Designing a minibinder against the IS621 transposase

The target is the IS621 transposase from Gammaproteobacteria, possibly just one domain of it. The binding site is a β-strand with neighbouring loops and a helix.

Target sequence: MVSLWKHELHYIGIDTAKEKLDVDVLRPDGRHRTKKFANTTKGHDELVSWLKGHKIDHAHICIEATGTYMEPVAECLYDAGLHSVSH

Starting binder, 72 residues: SGPLIALMPALVKSGMPLLIITMNFKSAREARRFLREARDALRELRKEHDVKVVVRGNIITFTFIPKSLLNQ

A model of the two together, with the target as the first chain:
């Protein structure tokens, strides 16, 4: 029914990395709920199950895909020998 | 890349009546690459959803509405 559209908007932030998802659900009441998941098929299924528990009707999900970008930068630093300091 | 390509359909199939997904890439080139790699997934999602795609540089906004809700 139409009333579902106005009262259940959630904002969800997802910060993606090669192996992890950092998820932050901002509920309509202003409270945050956070959880980490594996960036795998199983982890995606677990994320979906977790989201269903929040009774989300309408969502705006913002995904930061820059995690893949961070790996190329780290590789450039490794070529310059900068990461070897951590040995 | 592969994991992000799989994440979008998983979120859409969660059954939310209205879902907007905004993806922020490192560059416009990476955003376009994602769209190319997502072509088959989007085609499959369009079978049961109305899908709107807006591209602005490095940012892509997808809107998913189940067709069943549009034909009420």
């Amino acid at each position: 029914m139409v009333s579902l559209w106005k009262h259940e908007l959630h904002y969800i932030g997802i910060d993606t990395a090669k192996e992890k998802l950092d998820v932050d659900v901002l509920r309509p009441d202003g409270r945050h709920r956070t959880k980490k998941f594996a960036n795998t098929t199983k982890g995606h299924d677990e994320l979906v199950s977790w989201l269903k528990g929040h009774k989300i009707d309408h969502a705006h999900i913002c995904i930061e895909a820059t995690g893949t970008y961070m790996e190329p930068v780290a590789e450039c630093l490794y070529d310059a020998g900068l990461h070897s300091v951590s040995h | 890349s592969g994991p992000l390509i799989a994440l979008m359909p998983a979120l859409v199939k969660s059954g939310m009546p209205l879902l907007i997904i905004t993806m922020n890439f490192k560059s416009a080139r990476e955003a376009r690459r994602f769209l190319r790699e997502a072509r088959d997934a989007l085609r499959e999602l369009r079978k049961e959803h109305d899908v709107k795609v807006v591209v602005r540089g490095n940012i892509i906004t997808f809107t998913f509405i189940p067709k069943s809700l549009l034909n009420q």

Below, target residues are marked "target"; all others belong to the binder. Initially, the binder's first strand, Leu18 to Asn24, pairs through backbone hydrogen bonds with target Ala59, Ile61, Ile63 and Ala65. Its first helix rests Leu7 against target Leu21 and His44, and Leu11 against target Ile61.

Nothing here was measured: structures and binding effects alike are computed predictions. Each mutant is made from and compared with the incumbent, the best design so far.

1. What does Leu11Val + Ile21Leu do? Result: The modelled interface deteriorates, and the starting design stays. Val11 only grazes target Ile61, although Leu21 now reaches that residue as well as target Ile63. The shorter valine may leave hydrophobic space under the helix unfilled.

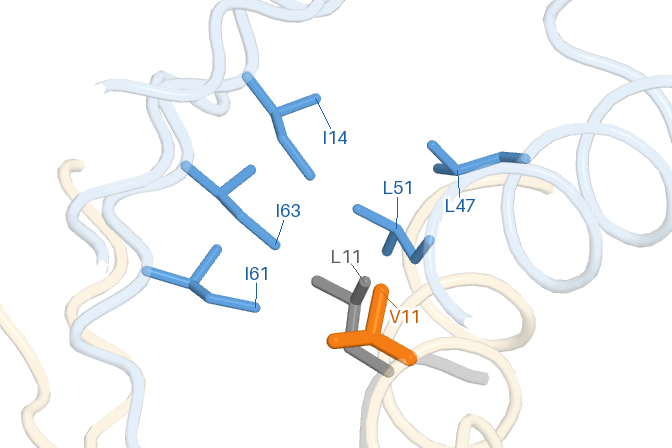
Leu11Val, with the old side chain gray, the new one orange, and target Ile14, Leu47, Leu51, Ile61 and Ile63 blue. Only one of the repeated predictions is pictured each time, with dashes for its possible hydrogen bonds; the description keeps to bonds found in a majority of the models.

2. How does Leu7Thr + Ile21Val + Thr22Tyr fare? Result: It is far inferior by the score. Thr7 trades leucine's packing for a hydrogen bond to target His44, while Val21 still meets target Ile63. Tyr22 adds contacts with target Cys62, Ala80 and Leu82, but the lost helix packing may outweigh them.

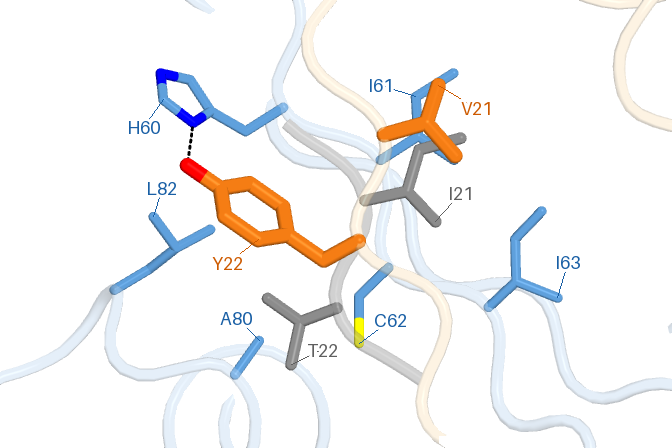
Thr22Tyr and Ile21Val near target His60 to Ile63, Ala80 and Leu82.

3. What follows from Met16Lys + Ile20Met + Met23Leu? Result: It is predicted to destabilize the complex. Met20 gains target Trp5 and His83, and Leu23 keeps target Ile63, but loop residue 16 lets go of target Ile56. A charged lysine probably suits that nonpolar neighbour poorly.

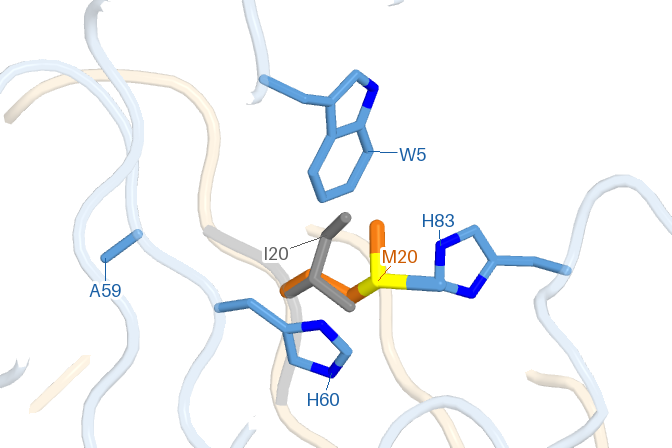
Ile20Met near target Trp5, His60 and His83, with the old binder overlaid on the new pose.

4. What about Leu7Tyr + Leu11Val + Leu18Phe? Result: The combination is predicted to be very harmful. The binder cannot be placed reliably, so no new contacts explain the outcome. All three leucines had touched the target, Leu18 at target His58.

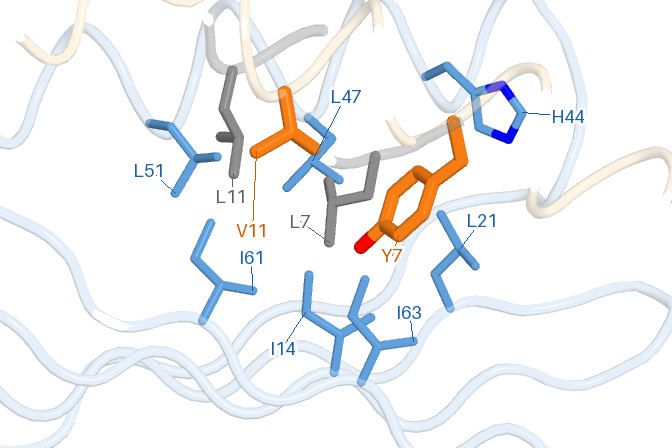
Leu7Tyr and Leu11Val near target Leu21, His44 and Ile61.

5. What does Pro3Lys + Met23Phe + Thr63Arg do? Result: The modelled interface improves, and this mutant becomes the incumbent. Where proline made only glancing contact, Lys3 in the first helix hydrogen-bonds to the backbone of target Lys18 and Asn39; its long, amine-tipped side chain plausibly anchors the helix. Phe23 retains packing against target Ile63, and Arg63, in the third strand, has no lasting contact. The three contributions cannot be separated.

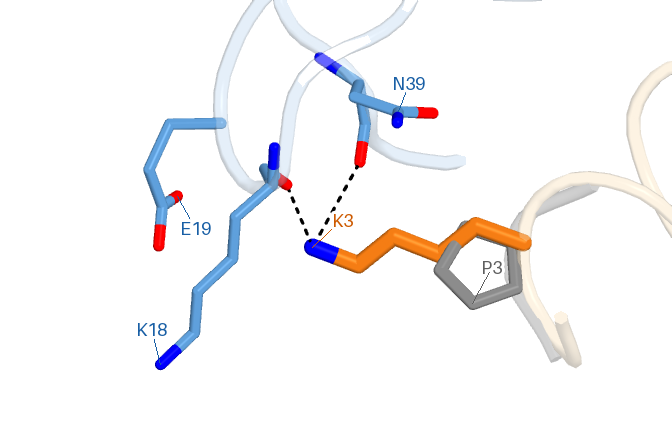
Pro3Lys near target Lys18, Glu19 and Asn39, with the old binder overlaid on the new pose.

6. How does Lys3Ser + Leu7Tyr + Phe23Tyr compare? Result: By the score, it is far inferior. Ser3 loses lysine's contacts. Both tyrosines preserve the earlier packing, and Tyr7 adds a hydrogen bond to target Thr16. The missing anchor, or hydroxyls in nonpolar surroundings, could be responsible.

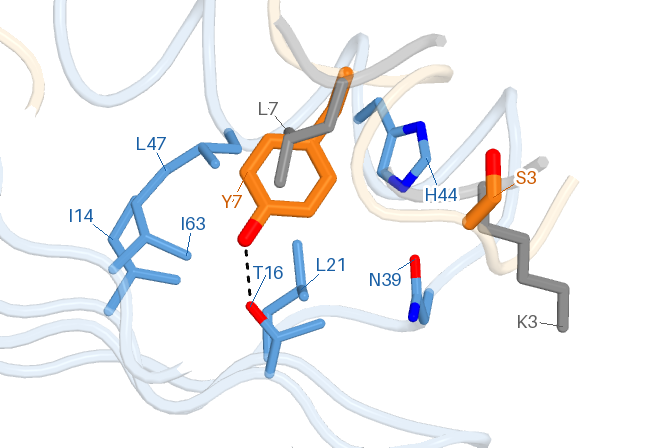
Leu7Tyr and Lys3Ser near target Thr16, Leu21, Asn39 and His44.

7. What happens with Leu4Ile + Leu7Phe? Result: The pair is predicted to be harmful. Ile4 loses target Thr16, and Phe7 leaves target Leu21 for target Ile14, Leu47 and Ile63. The binder shifts, perhaps to accommodate the ring, and Lys3 loses its bond to target Lys18.

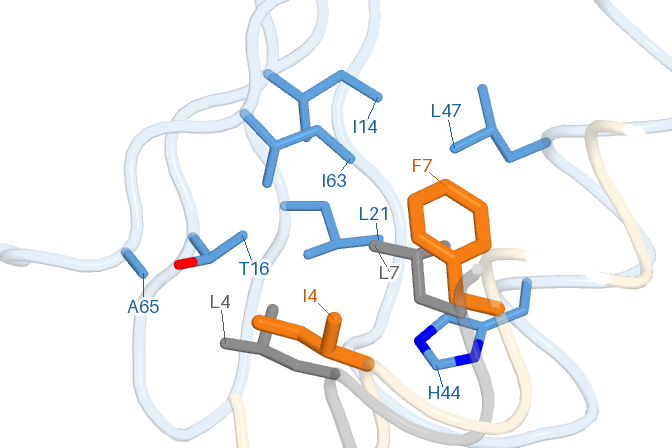
Leu7Phe and Leu4Ile near target Ile14, Thr16, Leu21 and His44.

8. Where does Lys3Gln + Ala10Tyr lead? Result: The modelled interface deteriorates. Gln3 keeps the bond to target Asn39 but not to target Lys18. Tyr10 lies against target His44, Asp45 and Val48, yet Leu7 loses target Leu21, suggesting that the helix sits less well.

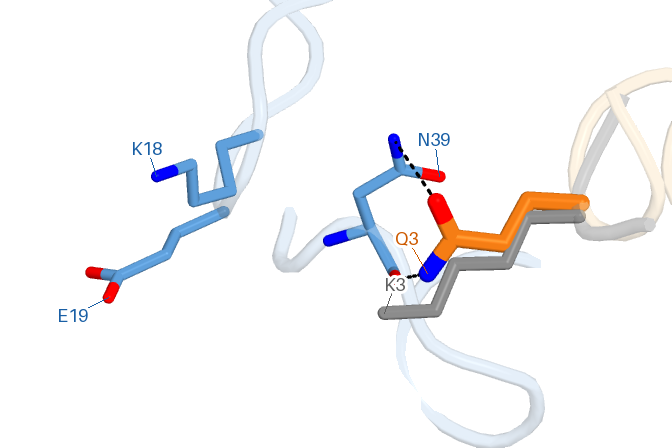
Lys3Gln near target Lys18, Glu19 and Asn39.

9. What about Leu11Tyr + Arg63Val? Result: It is predicted to destabilize the complex greatly, and no dependable binding arrangement emerges. Since Arg63 had no lasting contact, the likelier cause is a bulky, more polar tyrosine where Leu11 met target Ile61.

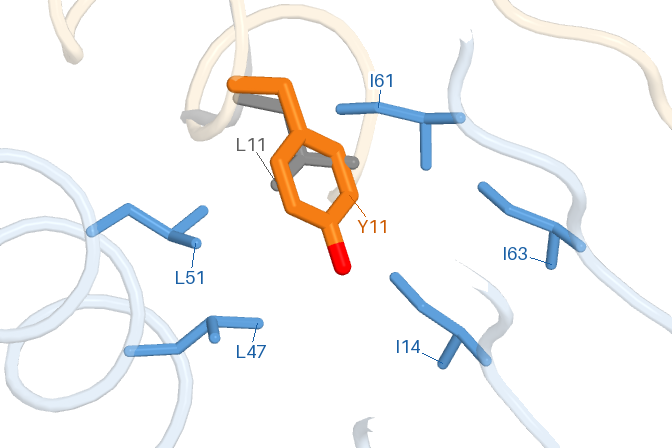
Leu11Tyr near target Ile14, Leu47, Leu51 and Ile61.

10. How does Arg43Glu + Ile59Thr + Leu69Ala fare? Result: It is predicted to be harmless but no better, so the incumbent stays. These positions, in the second helix, third strand and a loop, make no persistent target contact before or after.

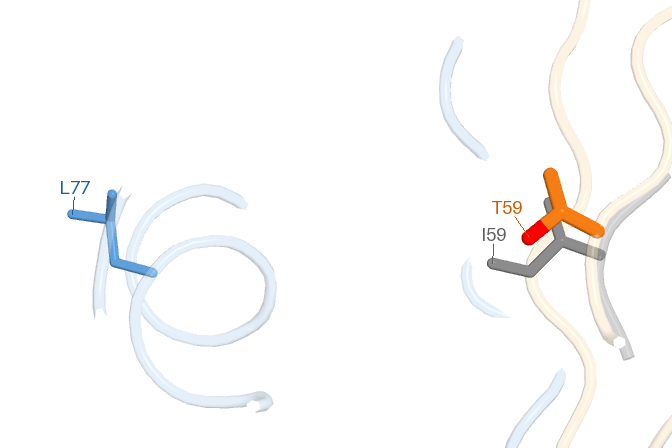
Ile59Thr near target Leu77.

11. What does Phe23Tyr + Phe25Pro + Ser68Glu do? Result: The mutant is inferior by the score. Tyr23 adds contact with target Ala65, but Pro25 only brushes that residue, where Phe25 had packed; position 68 remains uninvolved. Proline may cover too little surface or constrain the loop beyond the paired strand.

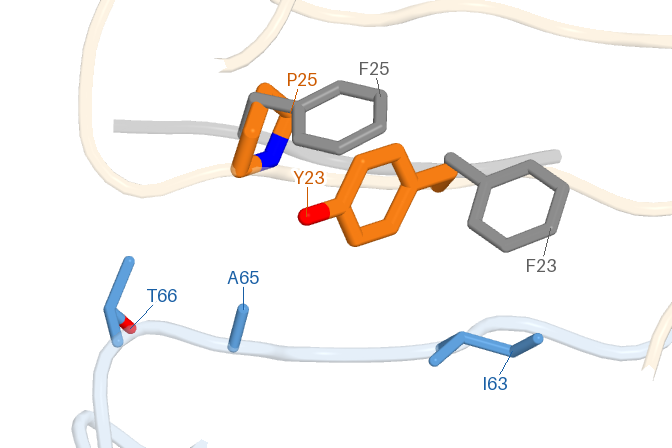
Phe23Tyr and Phe25Pro near target Ile63, Ala65 and Thr66.

12. What follows from Leu19Lys + Phe25Met + Lys26Thr? Result: These changes are predicted to be harmful. Met25 and Thr26 maintain the loop's contacts with target Ala65 and Thr66. Lys19 loses target Ile61 and scarcely reaches target Ala59, suggesting that charge is unwelcome on this hydrophobic face.

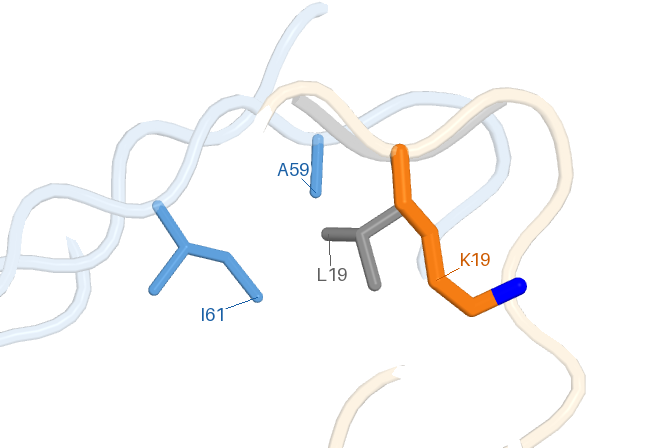
Leu19Lys near target Ala59 and Ile61.

13. What happens with Lys3Thr + Leu19Trp + Arg56Asp? Result: The modelled interface deteriorates sharply. Thr3 lacks lysine's hydrogen bonds, Trp19 loses leucine's packing, and position 56 stays out of contact. Backbone bonds to target Asp57 and Ala59 disappear, as though tryptophan's bulk pries the strands apart.

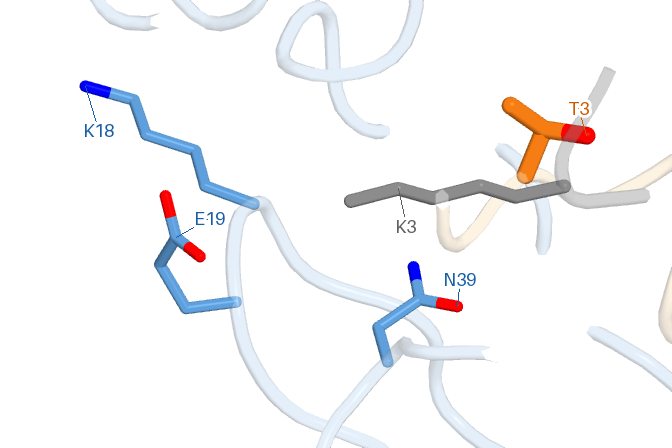
Lys3Thr near target Lys18, Glu19 and Asn39.

14. How does Lys3Arg + Asn24Thr compare? Result: It is about level by the score and is not carried forward. Arg3, also long and positive, keeps the bond to target Lys18. Thr24 preserves strand pairing but drops a side-chain hydrogen bond to target Glu64, which may be dispensable.

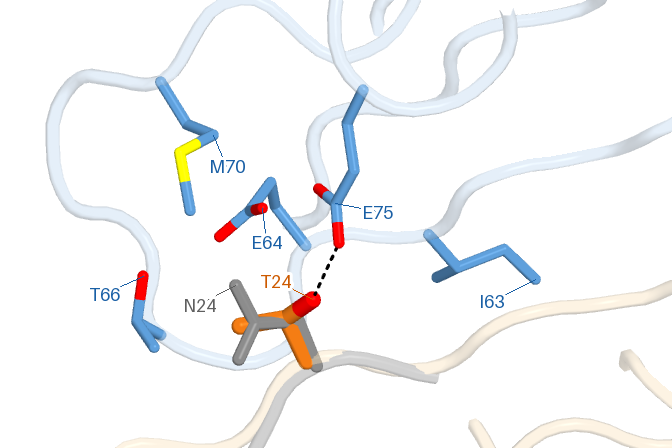
Asn24Thr near target Ile63, Glu64 and Thr66.

15. What about Leu7Glu + Phe23Lys? Result: The pair is predicted to destabilize the complex severely, leaving the binder's placement uncertain. The old side chains covered target Leu21, His44 and Ile63, where burying charges would probably be costly.

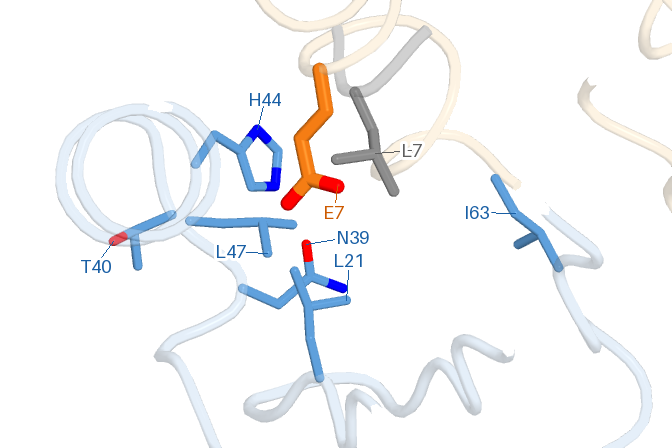
Leu7Glu near target Leu21, His44 and Ile63, with the mutant overlaid on the earlier design's pose.

16. Where does Lys3Asn + Leu7Trp + Pro17Tyr lead? Result: It is far inferior by the score. Asn3 bonds to target Asn39 but loses target Lys18, and Trp7 exchanges target Leu21 for target Ile14 and Ile63. Tyr17 gains a backbone bond to target Asp57, apparently too little to offset the altered helix.

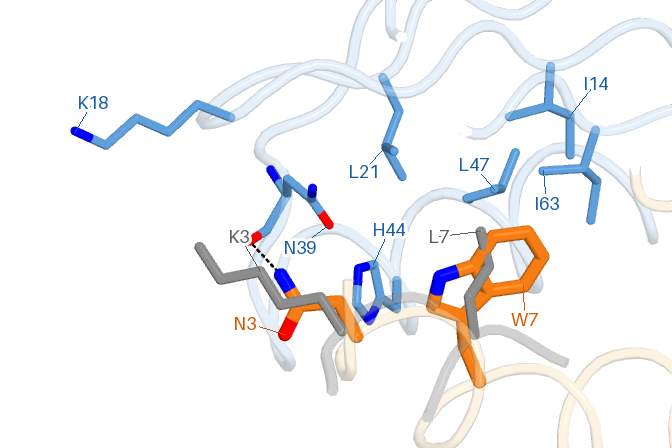
Leu7Trp and Lys3Asn near target Lys18, Leu21, Asn39 and His44.

17. What does Pro17Ser + Glu48Asp do? Result: It is predicted to stabilize the complex and becomes the incumbent. Proline merely rested against target Asp57, whereas Ser17 hydrogen-bonds to it through both backbone and side chain. Serine offers a hydroxyl and the backbone NH that proline lacks, plausibly extending strand pairing into the loop. Position 48, in the second helix, has no lasting contact and seems the less likely contributor.

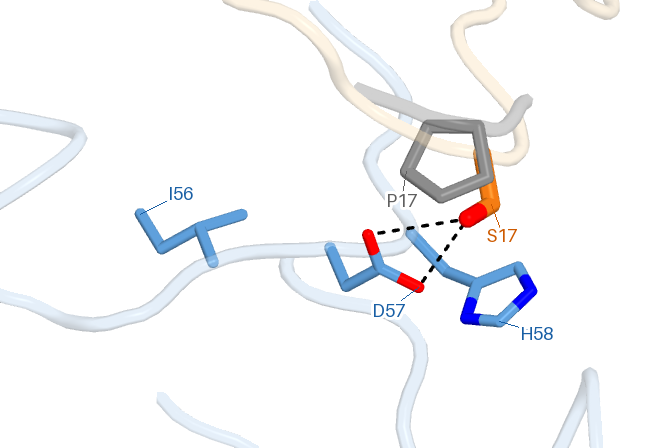
Pro17Ser near target Ile56, Asp57 and His58.

18. How does Glu30Ser + Arg43Glu fare? Result: The modelled interface is essentially unchanged, and the incumbent stays. Both positions lie in the second helix and do not engage the target with either side chain.

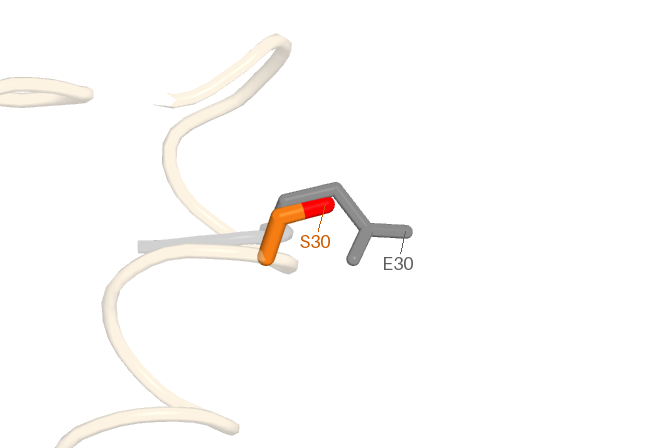
Glu30Ser, with no target residue close enough to draw.

The best design is mutant 17, carrying Pro3Lys + Pro17Ser + Met23Phe + Glu48Asp + Thr63Arg. It is far superior to the start by the score, and its interface is predicted with confidence.

Final sequence: SGKLIALMPALVKSGMSLLIITFNFKSAREARRFLREARDALRELRKDHDVKVVVRGNIITFRFIPKSLLNQ

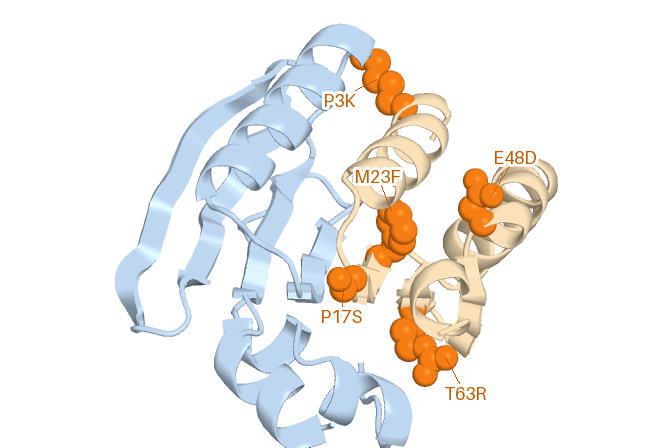
The final complex, with the target pale blue, the binder pale orange and side chains that differ from the start as orange spheres.

What does this target want? The predictions favor a strand paired along target Asp57 to Ala65, with hydrophobic side chains at 19, 21 and 23 covering target Ala59, Ile61 and Ile63, flanked by nonpolar Met16 and Phe25. They favor serine at 17, bonding to target Asp57, and leucines at 7 and 11 beneath the first helix. At 3 they favor lysine or arginine reaching the backbone of target Lys18; in the final model, Lys3 also forms a salt bridge with target Glu19.

Because changes came in groups, these preferences are inferences. The predictions argue against smaller or aromatic replacements at 7 and 11, charge at 7, 16, 19 or 23, tryptophan at 19, proline at 25 and shorter neutral residues at 3. Mutants altered only away from the interface made little predicted difference.